# Nanobody recognition of a DUF4806 domain-containing protein

Target, the DUF4806 domain-containing protein of Allacma fusca: MEHRPNAIMDVDADDIDFELLPFNNENDLRIFAEKLASDKALRYKTVQRFESFGGRKLSLQVGAILSDLLTDELAKTFSWLGQRGNANFSQLRLQKPIYAAAKRTAKEAGVVTQIQVKEAIENWLRHARDRIEAKKKKR

Starting nanobody, numbered sequentially: DVQLQASGGGSVQAGGSLRLSCVASQNINNAFTMGWYRQVPGSQRERVALIMSGSSKLAGSVEGRFTISRDNAKNSIYLQMNNLKPEDSAVYYCRAKFSRDYWGQGTQVTVSS

The predicted pose of the binder on its target:
């Protein structure tokens, strides 16, 4: 009798780490971000997931990634540096894996810079309330 | 290096309740995810419940009947299982993700008609 479940790869292994996405609270987002810094396997899987969103434009890829990671209700509580009582998004260091994914998407199509990624994130955060209002109007 | 001890299984009649406990050998405050899985011999292991610090999710088949909870002070997670059905019979395993996955040795739940 095996003392561990199934020695073969778990059917959920690829999706287990992402099952609670999108995050709707700051603490879970922060724990995920900290885990990316310390867990190389999770970091690799996360960059692959982010790359899979692809897109014709950097801003669309960044938006898809962020919408996968956190709800708009959580997003509206962040700003890049945490101004005006907001939570500080830049301290999560999520721009690093996003940039890694964007570079992989762009290596055949063009150049992506860290400033462009930062600006795309910042713009997406800034418009969180607009996206919430748009959903209400859509029925 | 992280050990998980699952307990609380047993035999009950359909409609009964059980509470599973899983105790970790180290602090779980910053564990990434923890959860409960179950397996019937000859089948793949299925996810029953996941928990993080502020979020949890139950499989659809047990939603409304099971509740997962976490007690960081006791380094434990729990699965409260109410209104049990024969199809809930399985070995239940707890899981914790830190730098890698850790699994308990499981506890048998048997629900009689």
């Amino acid at each position: 009798m095996e003392h561990r479940p199934n020695a073969i790869m778990d059917v959920d292994a690829d999706d287990i780490d992402f099952e609670l996405l999108p995050f709707n609270n700051e603490n879970d987002l922060r724990i995920f971000a900290e885990k990316l810094a310390s867990d190389k396997a999770l970091r690799y899987k996360t960059v692959q997931r982010f790359e899979s969103f692809g897109g014709r434009k950097l801003s669309l890829q960044v938006g898809a990634i962020l919408s996968d990671l956190l709800t708009d209700e959580l997003a509206k509580t962040f700003s890049w540096l945490g101004q005006r009582g907001n939570a500080n998004f830049s301290q999560l260091r999520l721009q690093k894996p996003i940039y890694a994914a964007a570079k992989r998407t762009a290596k055949e199509a063009g150049v992506v810079t860290q400033i462009q990624v930062k600006e795309a994130i910042e713009n997406w955060l800034r418009h969180a309330r607009d996206r919430i209002e748009a959903k209400k109007k859509k029925r | 290096d992280v050990q998980l001890q699952a307990s609380g299984g047993g035999s009950v009649q359909a409609g009964g309740s059980l509470r599973l406990s899983c105790v970790a050998s180290q602090n779980i405050n910053n564990a990434f995810t923890m959860g409960w899985y179950r397996q019937v011999p000859g089948s793949q292991r299925e996810r029953v419940a996941l928990i993080m610090s502020g979020s949890s999710k139950l499989a659809g088949s047990v939603e409304g009947r099971f509740t997962i909870s976490r007690d960081n002070a006791k380094n434990s997670i729990y699965l409260q299982m109410n209104n049990l059905k024969p199809e809930d019979s399985a070995v239940y395993y707890c899981r914790a993700k830190f730098s890698r996955d850790y699994w308990g040795q499981g506890t048998q739940v048997t629900v009689s008609s």

All structures and binding outcomes here are computed rather than measured.

## 1. S55H/K97Y

S55H/K97Y is evaluated against the starting design, the first incumbent, and the prediction is strongly unfavorable. In CDR2, binder S55 hydrogen-bonds to target N25 and D28, whereas histidine turns to target L20. In CDR3, tyrosine gives up a salt bridge to target D17 and gains almost nothing. Either loss could contribute.

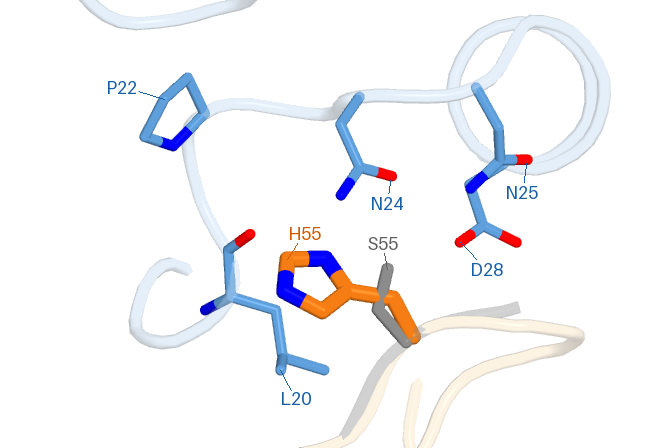
S55H near target L20, N25 and D28, with the old side chain gray, the new one orange and target residues blue. Only one of the repeated predictions is pictured each time, with dashes for its possible hydrogen bonds; a bond that most other predictions lack is treated as absent in the text.

## 2. F32N/K57R

The F32N/K57R variant is predicted to bind about as strongly as the incumbent, which stays. Asparagine in CDR1 surrenders packing against target D17, F32, K35 and L42. Arginine in CDR2 trades a salt bridge with target E19 for a bond to its backbone and contact with L20. New framework bonds to target D14 may help compensate.

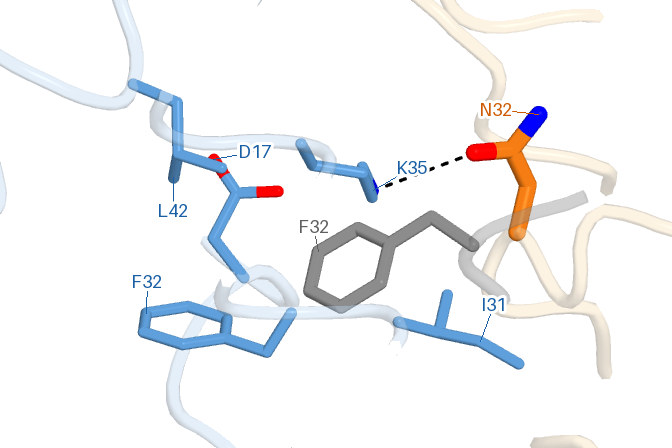
F32N beside target D17, F32, K35 and L42.

## 3. S55R/S56H

The S55R/S56H change badly hurts predicted binding. Of these CDR2 serines, S55 bonds to target N25 and D28, while S56 only grazes target L20. The variant cannot be placed reliably, so disruption of those bonds by larger side chains remains an inference.

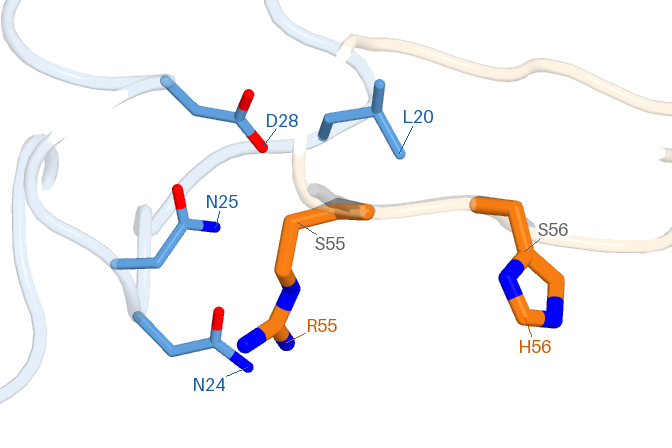
S55R/S56H laid onto the incumbent's pose, near target L20, N25 and D28.

## 4. S53R/K57F

For S53R/K57F, the computed call is strongly unfavorable. CDR2 loses a serine that bonds to target N27 and D28 and a lysine that pairs with target E19. No dependable pose emerges, but arginine may be too long to replace a closely held hydroxyl, despite the acid nearby.

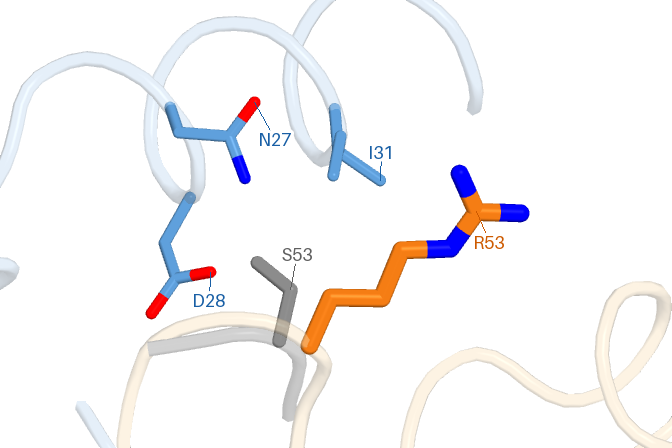
S53R beside target N27, D28 and I31.

## 5. L50Y/M52H

The L50Y/M52H variant is expected to bind far less strongly than the incumbent. In CDR2, L50 rests against target E19, and M52 lies among target L20, F23, D28 and I31. The new arrangement is uncertain, though polar, rigid histidine plausibly suits this largely hydrophobic patch less than flexible methionine.

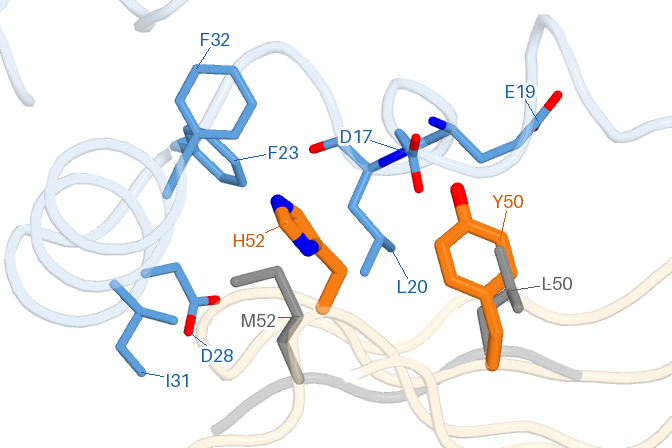
L50Y/M52H laid onto the incumbent's pose, near target E19, L20, F23 and I31.

## 6. G54H/F98W

The G54H/F98W change helps predicted binding and is carried forward. In CDR2, histidine keeps glycine's backbone hydrogen bond to target D28 and adds packing against N25. In CDR3, tryptophan lies against target K35, replacing a backbone bond to it. The pose shifts, and binder F32 loses most of its contacts. The new packing may outweigh this, but neither change is tested alone.

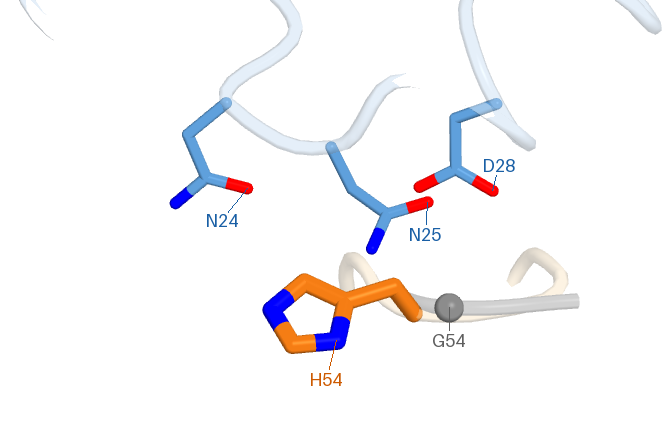
G54H beside target N24, N25 and D28.

## 7. K97N/W98F

K97N/W98F receives a favorable prediction and becomes the incumbent. In CDR3, N97 exchanges lysine's salt bridge with target D17 for a hydrogen bond to target K35, and the restored F98 regains its backbone bond there. In the shifted pose, binder F32 again meets target F32 and K35. Removing a positive charge may ease the approach to that lysine.

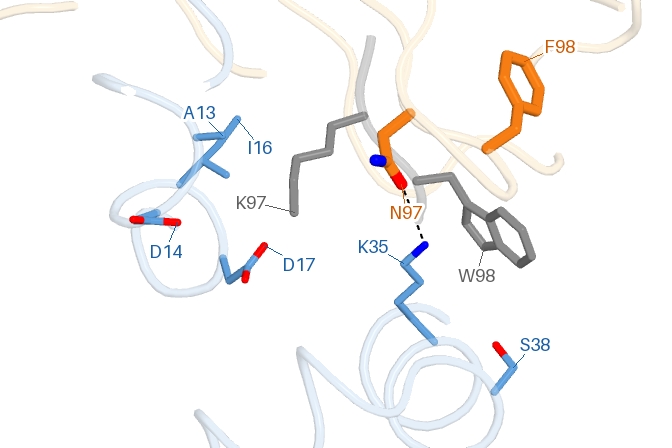
K97N/W98F near target D17 and K35.

## 8. S53Y/R95W

The S53Y/R95W variant is modelled as binding far less strongly than the incumbent. Tyrosine leans on target N27 and I31 and keeps the backbone bond to D28, but serine's side-chain bonds vanish. In CDR3, R95 only brushes target I16, and tryptophan finds no lasting partner. Packing seems a poor substitute for those bonds, although W95 may share the cost.

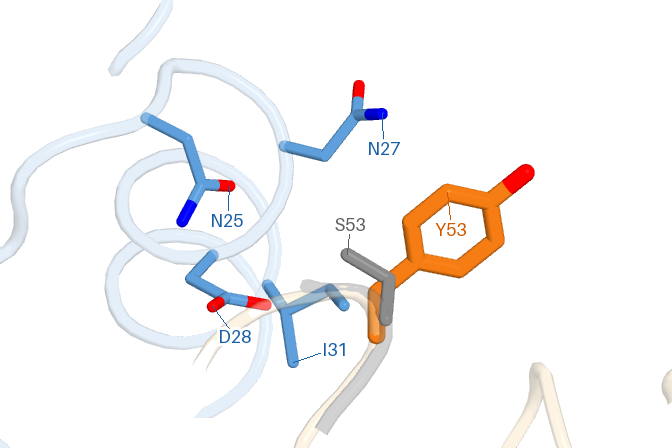
S53Y beside target N27, D28 and I31.

## 9. T33Y/M52W

The T33Y/M52W change sharply weakens predicted binding. In CDR1, tyrosine reaches target I16, where threonine has no stable contact. Tryptophan lies against target E19 and L20, abandoning methionine's contacts with F23, D28 and I31. Its broad ring probably fits that patch poorly.

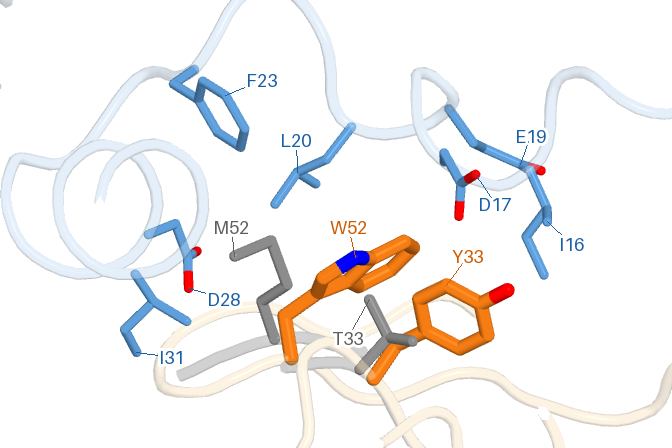
T33Y/M52W near target I16, E19, L20, F23 and I31.

## 10. S53N/S55R

The computed verdict on S53N/S55R is strongly unfavorable. Asparagine retains a hydrogen bond to target D28 but none to N27. Arginine leaves target D28, reaching instead to N24 and the backbone of L20 and P22. The pose moves and binder M52 loses target I31, suggesting that the serines help seat the whole loop.

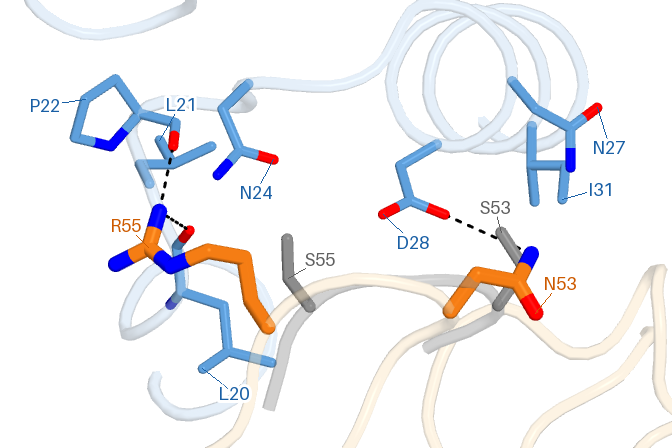
S53N/S55R among target L20, P22, N24, N27 and D28.

## 11. F32M/T33Q

The F32M/T33Q variant is predicted to bind much more weakly than the incumbent. Methionine keeps contact with target F32 and K35, exchanging L42 for D17, and glutamine bonds to the backbone of target I16. The cost may lie outside CDR1: binder S55 releases target D28, and binder M52 loses target I31.

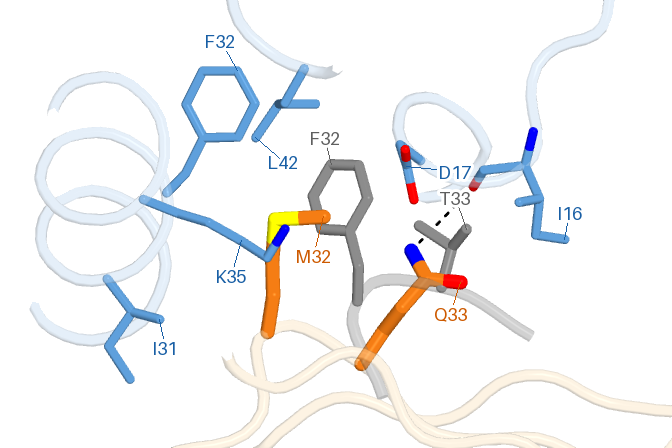
F32M/T33Q near target I16, D17, F32 and K35.

## 12. F32Y/S55W

The F32Y/S55W change greatly hurts computed binding, and no trustworthy pose results. Tyrosine adds a hydroxyl to a ring that touches hydrophobic target F32 and L42, while tryptophan removes the hydroxyl bonded to target D28. Either mismatch could be responsible.

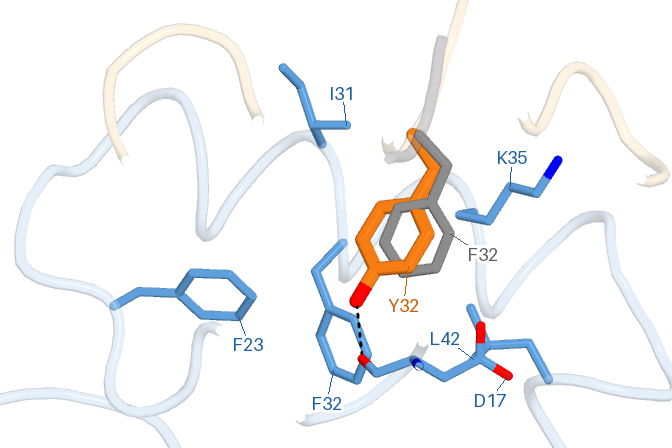
F32Y beside target F32, K35 and L42.

## 13. F32I/S56A

For F32I/S56A, the prediction is strongly unfavorable. Isoleucine touches target F32, K35 and L42, as phenylalanine does, and alanine forfeits only a glancing contact. These local contacts do not explain the result. The accompanying shift in pose might: despite gains elsewhere, binder M52 and S53 lose target I31 and N27, respectively.

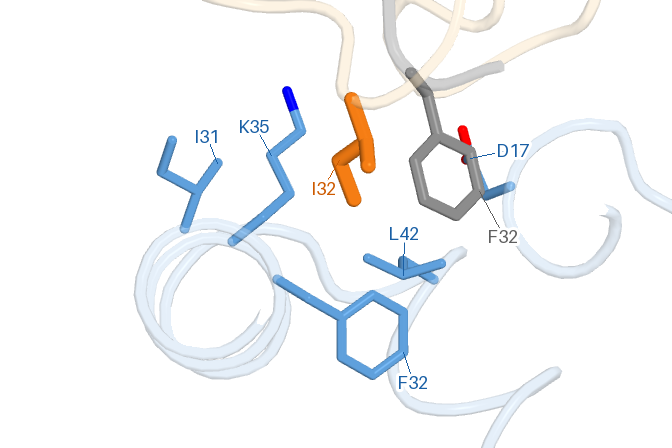
F32I beside target I31, F32, K35 and L42.

## 14. A31R/K57I

The A31R/K57I variant is expected to bind less strongly than the incumbent. Replacing a scarcely engaged CDR1 alanine, arginine forms a salt bridge with target E34. Isoleucine packs against target E19 and L20 but cannot keep lysine's bridge to E19. Binder F32 also shifts off target F32 and K35, and the new charge pair apparently cannot repay these losses.

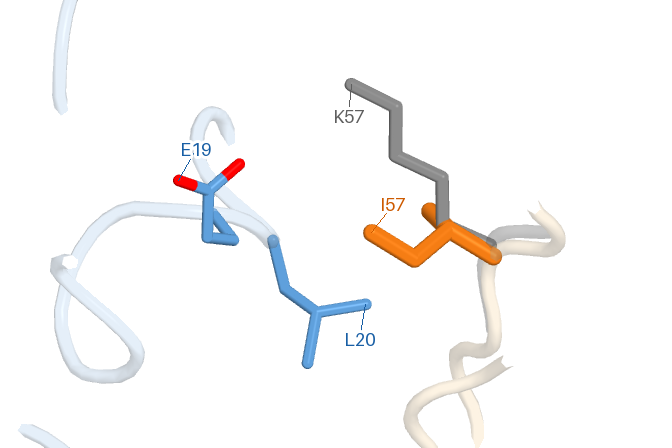
K57I beside target E19 and L20.

## 15. T33I/F98D

The T33I/F98D change is neutral for predicted binding and is not retained. Isoleucine adds packing against target I16, D17 and L20, and aspartate replaces a backbone bond to target K35 with a salt bridge. As the pose adjusts, binder S53 loses a bond to target D28, and framework R47 leaves target I16. Gains and losses may cancel.

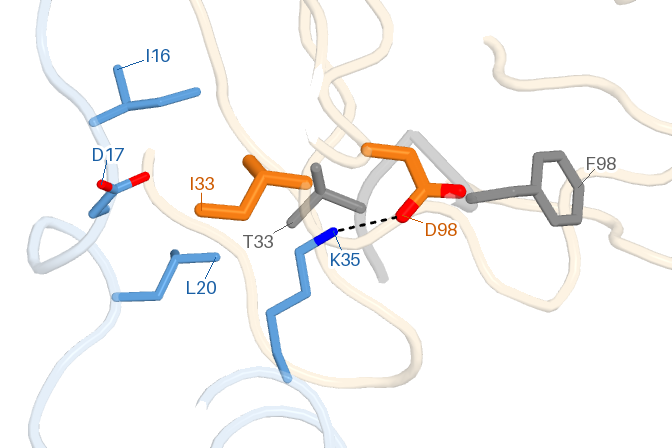
T33I/F98D near target I16, D17, L20 and K35.

## 16. S56R/D101E

The computed call on S56R/D101E is neutral, and the incumbent stays. Binder position 56 merely skims target L20 with either side chain, and neither acid at CDR3 position 101 holds a target contact. Both positions appear peripheral.

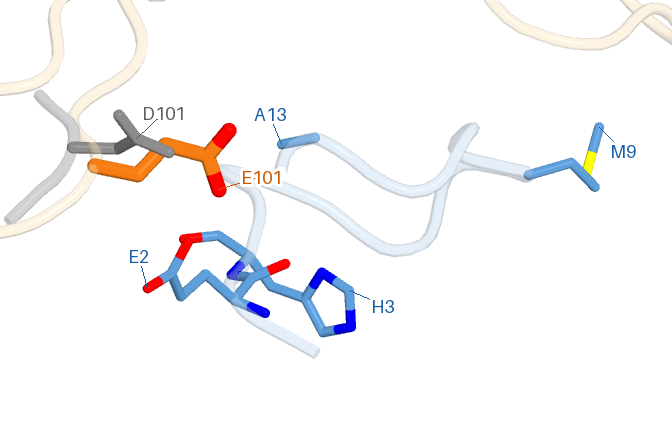
D101E with target E2, H3, M9 and A13.

## 17. T33W/S99D

The T33W/S99D variant is predicted to bind more strongly than the incumbent and replaces it. Unlike threonine, tryptophan covers target I16 and hydrogen-bonds to D17, a pairing suited to its nonpolar ring and NH donor. Binder Y37 and R95 also gain bonds to target D12. CDR3 position 99 still only grazes target K35, although its new negative charge could contribute.

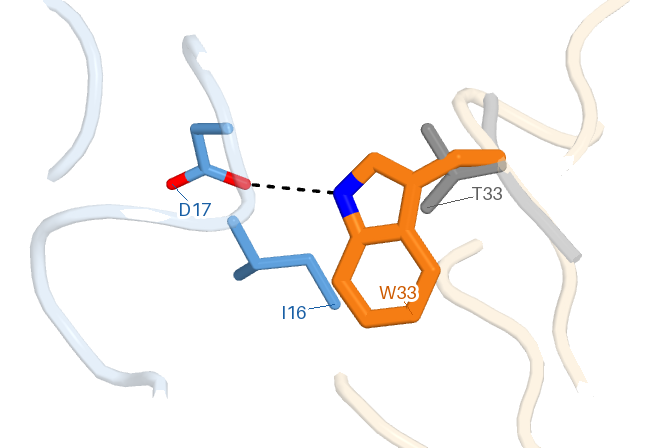
T33W beside target I16 and D17.

## What the target wants from a binder

The best design carries T33W/G54H/K97N/S99D and is predicted to bind far better than the start, with a confidently modelled interface.

Final nanobody: DVQLQASGGGSVQAGGSLRLSCVASQNINNAFWMGWYRQVPGSQRERVALIMSHSSKLAGSVEGRFTISRDNAKNSIYLQMNNLKPEDSAVYYCRANFDRDYWGQGTQVTVSS

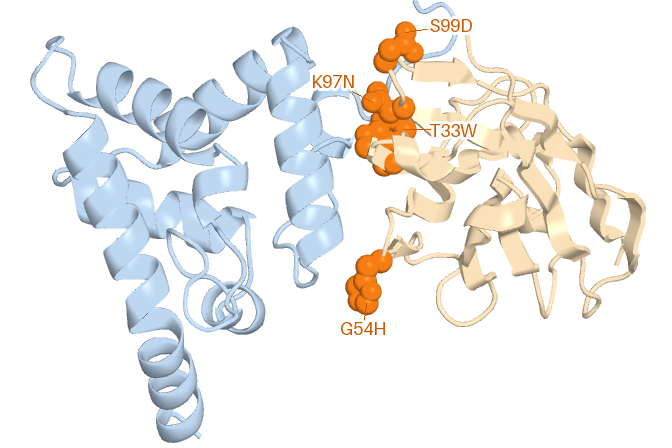
The final complex, with the target pale blue, the binder pale orange and side chains that differ from the start as orange spheres.

The predictions favor a CDR2 fitted closely around target D28. Small hydroxyl side chains at binder positions 53 and 55 supply hydrogen bonds, while H54 adds packing against target N25. Flexible binder M52 covers target L20, F23 and I31, with binder L50 alongside.

Around this core, they favor binder aromatics at 32, against target F32, K35 and L42, and at 33, against target I16 and D17. Basic binder residues R47, K57 and R95 meet the acidic stretch containing target D10, D12 and E19. Target K35 takes hydrogen bonds from the binder's neutral N97 and the backbone of F98.

The predictions disfavor larger side chains at binder positions 53 and 55, rings at 52, and most tested replacements of binder F32. Because the changes come in pairs, these preferences are inferences. The recurring caution is that new contacts seldom improve predicted binding when they come with a looser hold on target D28 or I31.